Designing a nanobody against a bacterial SCP orthologue domain-containing protein

The target is a bacterial SCP orthologue domain-containing protein from the Terrabacteria group.

Target sequence: MARAKIPDEVGGPATRAAVAGGADRETTATAVRYLLQLLAERAPGNTVEVRVPPFGAVQCIPGPRHTRGTPPNVIETDAATWLSLASGGTTWEEGVASGRIHASGQRASLEGLVPLRY

Starting nanobody, numbered sequentially along the chain: DVQLVESGGGLVQAGGSLRLSCAASGFTDDIYLGYWGRQAPGKGREWVSGILASGAITAYAKSVKGRFTISRDNAKNTLYLQMNNLKPEDTALYYCARLALDEDGRVYWGQGTQVTVSS

Backbone model:
């Protein structure tokens, strides 16, 4: 199954609308997915799974490909927190400290990778 | 059991118009990105135009902006591409696609409809 990308011509406007507030559910979903796509492009890899239910998830960040039994690296957060991280409204540290981001695993961090350029 | 079926392709003279349709069936999602792409012989796939299910955002590749118009009819679950002022470089297999806006992000593709623009 081929994975399609959200074009910048769709994702950019959707992201700007969602960050500004008041966007409908579909525009929000588009922004969330587009920003996840940008994260995966910035830091390609399969070390960390980033989930923003119900709208999207990606794998990202290069890392060791061996080590059987290594705990999975998972980051989960909601759409509002993800939009704030990606736009620079919340730092990674603030998001984790506030309990809005669930990060599990030794490598589960987006520090230095957010905010994104959209 | 989901399906996308394109129609409306054909042979047309440069400067002419065609309207493509993409009938969707079996889908249950209410948020998605619908779009048209094309593939000319010997070239990679090119994104052409996209529209959100709500219609809130429409967008076009630079090469077709001003000539092509994407639209949708929710009652018929159908996506359209109106192509005006066609040029020989628009010759391609045109396909519609639907990207689910959920965690899986599945993409569904139609089989395509051929558009051939002669001078």
């Amino acid at each position: 199954m081929a994975r399609a990308k959200i074009p910048d011509e769709v994702g950019g406007p959707a992201t700007r609308a969602a960050v500004a507030g008041g966007a409908d559910r579909e525009t929000t979903a588009t922004a969330v997915r587009y920003l996840l796509q940008l994260l995966a492009e910035r830091a390609p890899g399969n070390t960390v799974e980033v989930r923003v239910p119900p709208f999207g998830a990606v794998q990202c960040i290069p890392g060791p490909r061996h080590t059987r039994g290594t705990p999975p690296n998972v980051i989960e957060t909601d759409a509002a927190t993800w939009l704030s991280l990606a736009s620079g409204g919340t730092t990674w540290e603030e998001g984790v400290a506030s309990g809005r981001i669930h990060a599990s695993g030794q490598r589960a961090s987006l520090e230095g990778l957010v905010p994104l350029r959209y | 059991d989901v399906q996308l079926v394109e129609s409306g392709g054909g042979l047309v003279q440069a400067g002419g118009s065609l309207r493509l349709s993409c009938a969707a069936s079996g889908f249950t999602d209410d948020i998605y990105l619908g779009y048209w792409g094309r593939q000319a012989p010997g070239k990679g796939r090119e994104w052409v135009s996209g529209i959100l299910a709500s219609g809130a955002i429409t967008a076009y590749a630079k090469s077709v902006k001003g000539r092509f118009t994407i639209s949708r009819d929710n009652a018929k679950n159908t996506l359209y591409l109106q192509m005006n002022n066609l040029k020989p470089e628009d010759t391609a297999l045109y396909y519609c696609a639907r990207l689910a806006l959920d965690e899986d992000g599945r993409v569904y593709w139609g089989q395509g409809t051929q558009v051939t623009v002669s001078s």

All structures and outcomes here are model predictions, and none has been checked by experiment.

1. Q: What does Y32->K/D102->W do to the starting nanobody? A: The variant is strongly disfavored by the calculation. Originally, the backbones of Y32 in CDR1 and D102 in CDR3 hydrogen-bond to target E26 and R33, respectively. With both replaced, the nanobody cannot be placed reliably on the target, and neither substitution can be singled out.

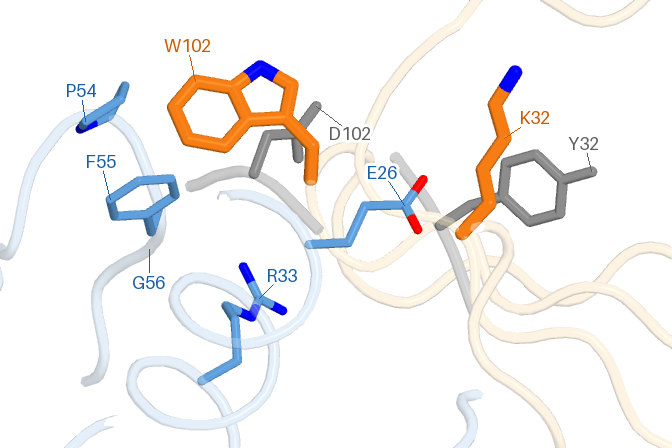
Y32->K/D102->W, with old side chains in gray, new ones in orange, and target residues including E26 and R33 in blue. These views use one predicted model apiece and draw its polar contacts as dashes; the text counts only contacts that most of the models share.

2. Q: How does G105->Q in CDR3 fare? A: It is about level by the score, so the starting design stays. G105 only grazes target R33, whereas glutamine rests against it and hydrogen-bonds to the backbone of target A57. Binder A100 also gains a backbone hydrogen bond to target R33, and binder L101 meets target A29. Extra contacts evidently do not guarantee a gain.

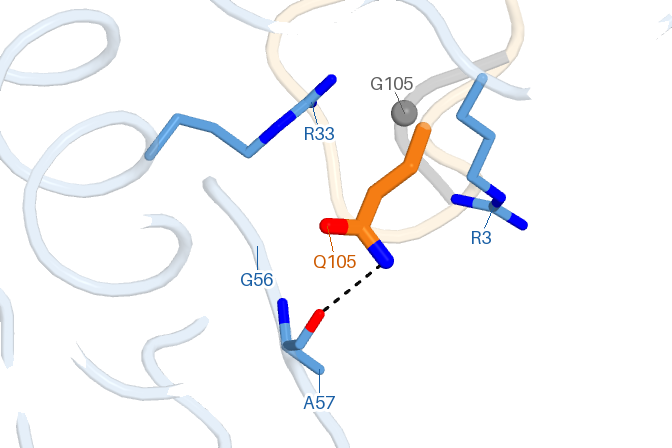
G105->Q beside target R3, R33, G56 and A57.

3. Q: What comes of I57->M/E103->D? A: This variant is predicted to bind more weakly than the start. In CDR2, methionine keeps the contacts with target P13 and A14 but loses V10. In CDR3, E103 lies against target P53, P54 and G56, with a backbone-to-backbone hydrogen bond to P54. The shorter aspartate only skims this patch and lacks the bond. Either loss could matter.

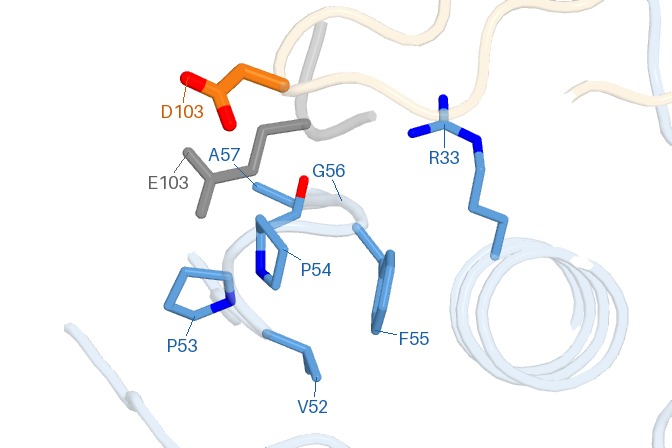
E103->D near target R33, P53, P54 and G56.

4. Q: What about Y32->K/L99->N? A: It is far inferior to the start by the score. No dependable bound arrangement emerges to replace the one in which Y32 bonds to target E26 and L99 touches target I6. Both variants containing K32 behave this way, which casts suspicion on the lysine, but putting polar asparagine at a hydrophobic contact could also be costly.

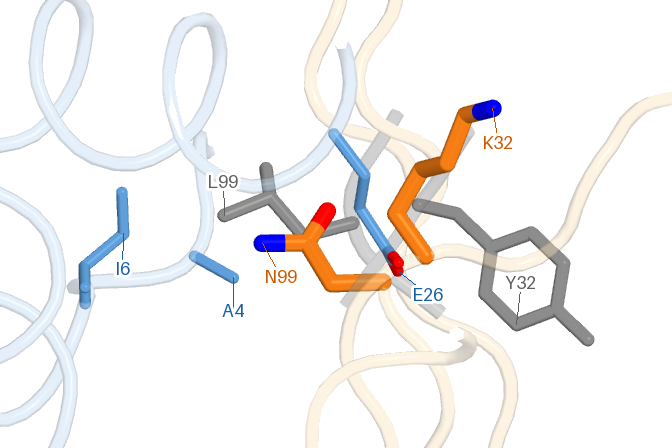
Y32->K/L99->N with target A4, I6 and E26.

5. Q: What happens with L99->I/G105->Q? A: The modelled interface improves, and this becomes the best design so far. Isoleucine, which branches closer to the backbone than leucine, contacts target A4 instead of I6. Q105 again engages target R33 and A57, and the added contacts of binder A100 and L101 return. Since G105->Q alone is neutral, I99 appears to make the difference, at least alongside Q105.

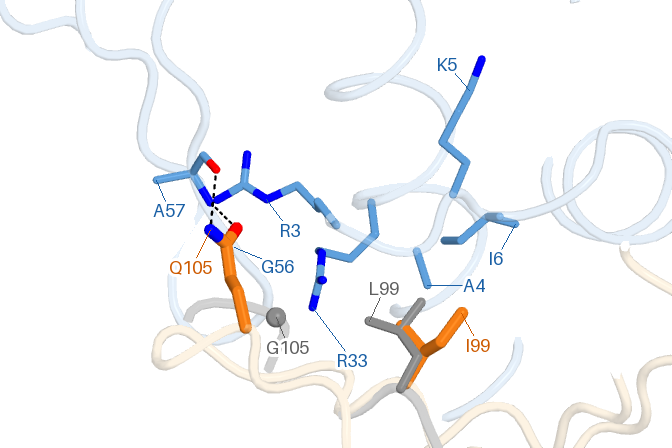
L99->I/G105->Q with target A4, I6, R33 and A57.

6. Q: How does adding I31->Q/A53->Q affect this design? A: The calculation disfavors it. In CDR1, I31 touches target E26 and F55, while glutamine keeps only E26, perhaps because an amide is a poorer partner for the aromatic ring. Binder position 53 retains its backbone hydrogen bond to target E26, but binder L101 loses target A29 and R33.

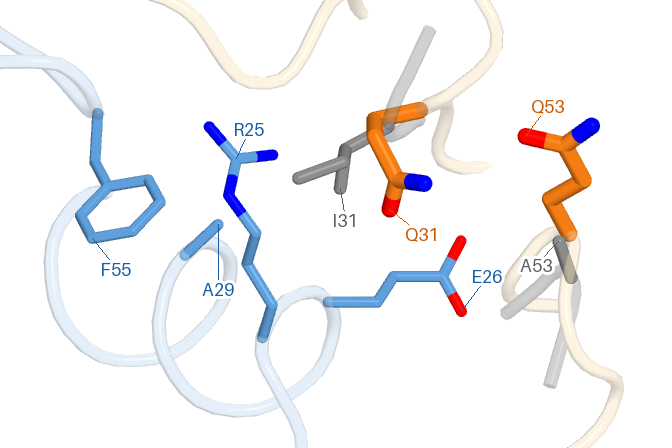
I31->Q/A53->Q beside target R25, E26, A29 and F55.

7. Q: Where does I99->H/Q105->G lead? A: The modelled interface deteriorates sharply. The larger, more polar histidine contacts target I6 rather than A4. Glycine gives up the hydrogen bond to target A57 and most contact with R33, and binder L101 leaves target A29. Both substitutions from variant 5 are gone at once, so the cost cannot be divided between them.

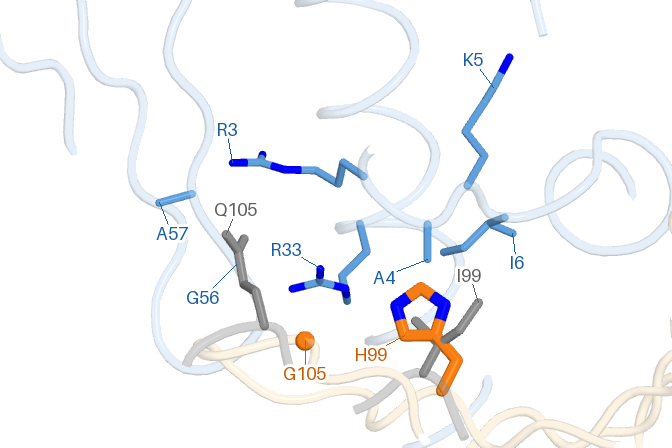
I99->H/Q105->G near target A4, I6, R33 and A57.

8. Q: What is the effect of I57->L/A59->H in CDR2? A: Predicted binding is much weaker. In the best design so far, I57 sits against target V10, P13 and A14, and A59 against target E9 and V10. The variant has no trustworthy placement. Histidine may crowd this helix, or leucine may fit it poorly.

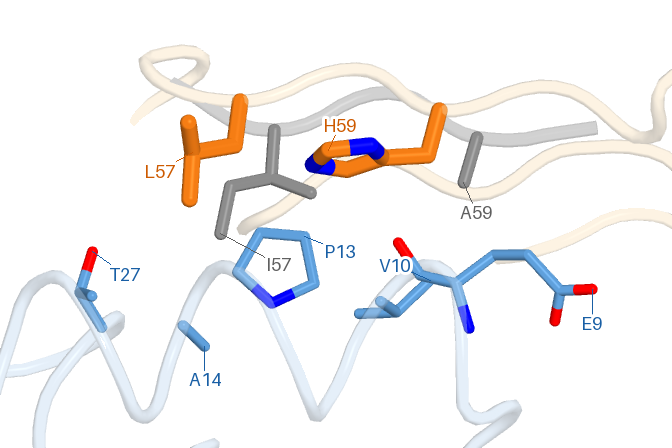
I57->L/A59->H with target E9, V10, P13 and A14.

9. Q: How does I31->L/V107->T compare? A: It is superior by the score, and both substitutions are carried forward. L31 keeps target E26 and F55 and adds R25 and A29. In CDR3, threonine resembles valine in shape but carries a hydroxyl; it keeps target A4, hydrogen-bonds to its backbone and reaches R3. Binder Q105 and W109 gain hydrogen bonds to target R3 and A2, respectively, while binder A53 loses its bond to target E26. Either substitution, or both, could supply the gain.

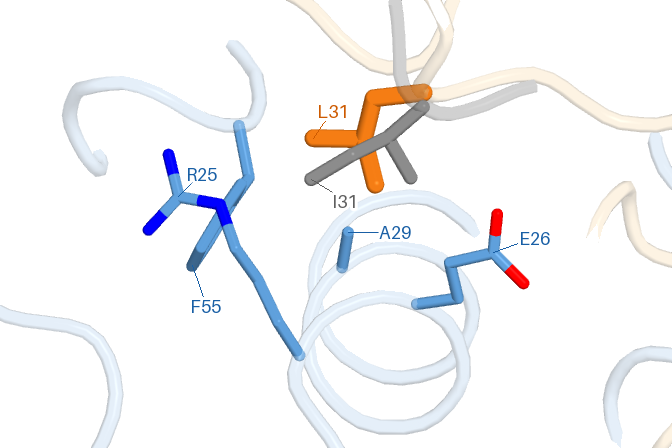
I31->L among target R25, E26, A29 and F55.

10. Q: What follows from D104->Y/T107->Q? A: The variant is far inferior by the score. The backbone of D104 hydrogen-bonds to target R3, whereas tyrosine finds no lasting contact. Q107 still touches target A4 but loses the hydrogen bond there and the contact with R3. Binder L31, Y35 and I57 also shed contacts, suggesting a disturbance beyond CDR3.

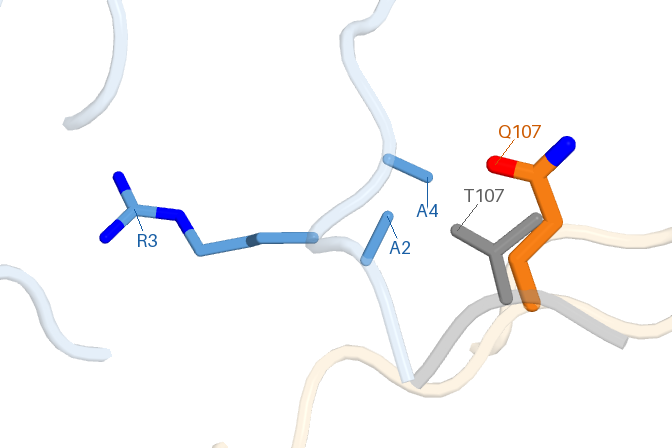
T107->Q beside target A2, R3 and A4.

11. Q: What does A100->S do in CDR3? A: This variant is predicted to bind more tightly and becomes the best design so far. Serine adds a hydroxyl, yet makes the same backbone hydrogen bond to target R33 as alanine, while binder E103 loses touch with target G56. The gain belongs to this substitution, but the contacts do not explain it.

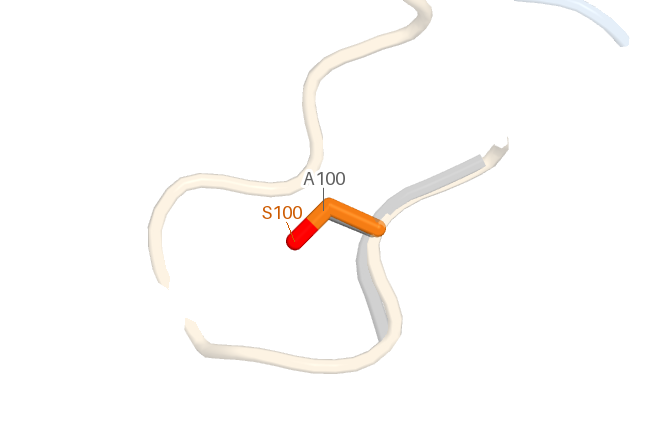
A100->S, with no target residue close enough to be drawn.

12. Q: How does L33->V/A59->S turn out? A: The calculation strongly disfavors it. L33 in CDR1 nestles against target I6 and V10, while the shorter valine only brushes V10 and T30. S59 gains a hydrogen bond to the backbone of target E9 but loses V10. Binder I99 picks up target I6, but binder L31, T107 and W109 lose contacts. Poorer hydrophobic packing around target V10 is a plausible cause.

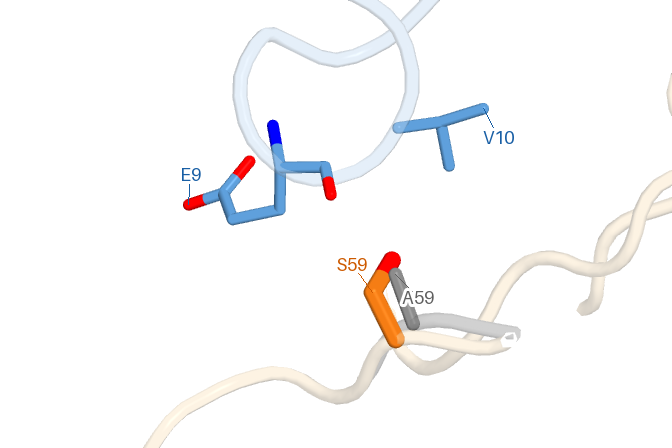
A59->S next to target E9 and V10.

13. Q: And L31->I/Q105->E? A: The modelled interface deteriorates. I31 gives up target R25 and A29. E105 keeps the hydrogen bonds that glutamine makes and adds a salt bridge to target R3. Meanwhile, binder L33 loses target I6, and binder L101 loses target T30 and R33. The charge pairing apparently does not offset the lost packing.

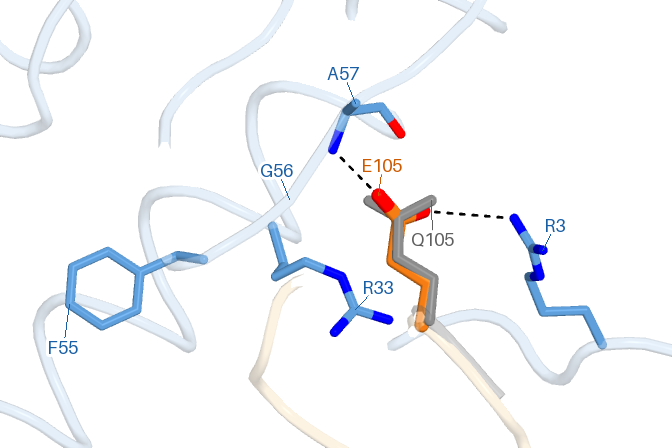
Q105->E with target R3, R33, G56 and A57.

14. Q: What results from Y35->F/E103->Q? A: The nanobody is predicted to bind much more weakly. F35 lacks tyrosine's hydroxyl but still touches target A4. Q103 lacks glutamate's charge and loses target P53, though it keeps the contact and backbone hydrogen bond with P54. These modest contact changes do not account for so large a drop.

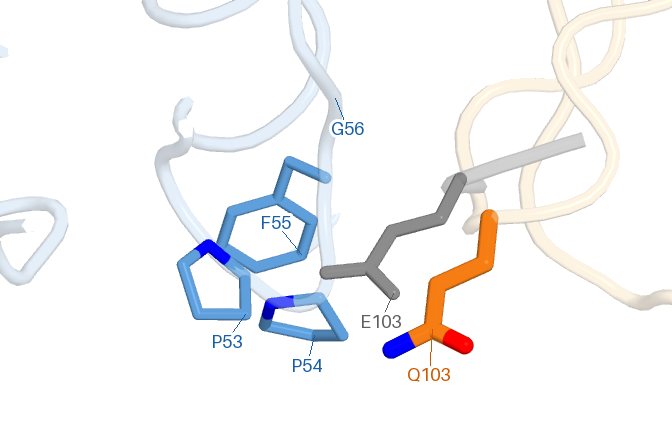
E103->Q beside target P53, P54, F55 and G56.

15. Q: How does S100->A/T107->D perform? A: It is inferior by the score. Both positions keep their contacts, but binder L33 and Y35 lose target I6 and A4, respectively, and binder D102 loses its hydrogen bond to target R33. Undoing variant 11 probably contributes, leaving the effect of aspartate uncertain.

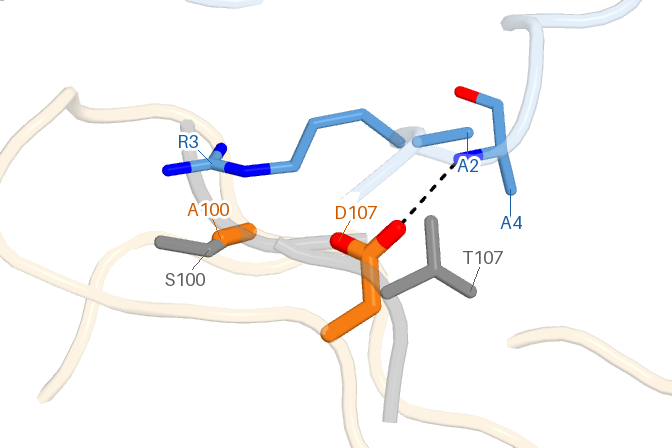
S100->A/T107->D with target A2, R3 and A4.

16. Q: What does Q105->G/T107->V change? A: The modelled interface deteriorates greatly. Restoring these starting residues removes their positions' hydrogen bonds to target R3, A4 and A57. Binder S100 and W109 also lose their bonds to target R33 and A2. This suggests that the polar pair helps hold CDR3 and the adjoining framework against the target.

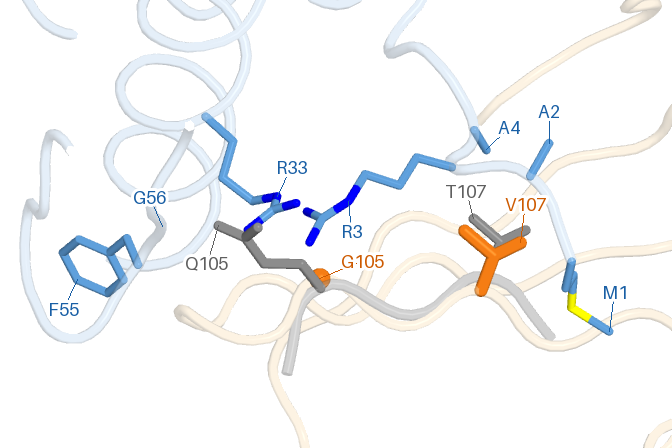
Q105->G/T107->V near target A2, R3, A4 and R33.

The best design overall is variant 11, which carries I31->L/L99->I/A100->S/G105->Q/V107->T. It is far superior to the start by the score, and its interface is predicted with confidence.

Final sequence: DVQLVESGGGLVQAGGSLRLSCAASGFTDDLYLGYWGRQAPGKGREWVSGILASGAITAYAKSVKGRFTISRDNAKNTLYLQMNNLKPEDTALYYCARISLDEDQRTYWGQGTQVTVSS

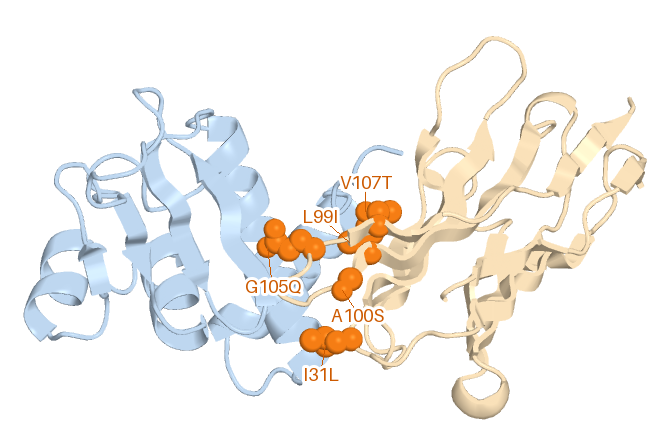
The final complex, with the target in pale blue, the nanobody in pale orange and side chains that differ from the start as orange spheres.

Against this target, the predictions favor closely fitted nonpolar side chains: binder L31 against target A29 and F55, binder L33 against target I6 and V10, and binder I99 against target A4. Binder I57 and the small A59 cover the target helix around V10 and A14. Binder W47 and L52 add packing but are never varied.

In CDR3, the predictions favor polar residues that reach the target's backbone, with Q105 bonding to target A57 and T107 to target A4. They also prefer serine to alanine at binder position 100. The loop's own backbone holds target R33 through S100 and D102, and target P54 through E103.

The calculations disfavor variants that shorten binder L33, put polar residues at 31, 59 or 99, introduce K32, replace I57, E103 or D104, or remove the polar pair at 105 and 107. Each of these warnings comes from paired substitutions, so the cost of any one change remains uncertain.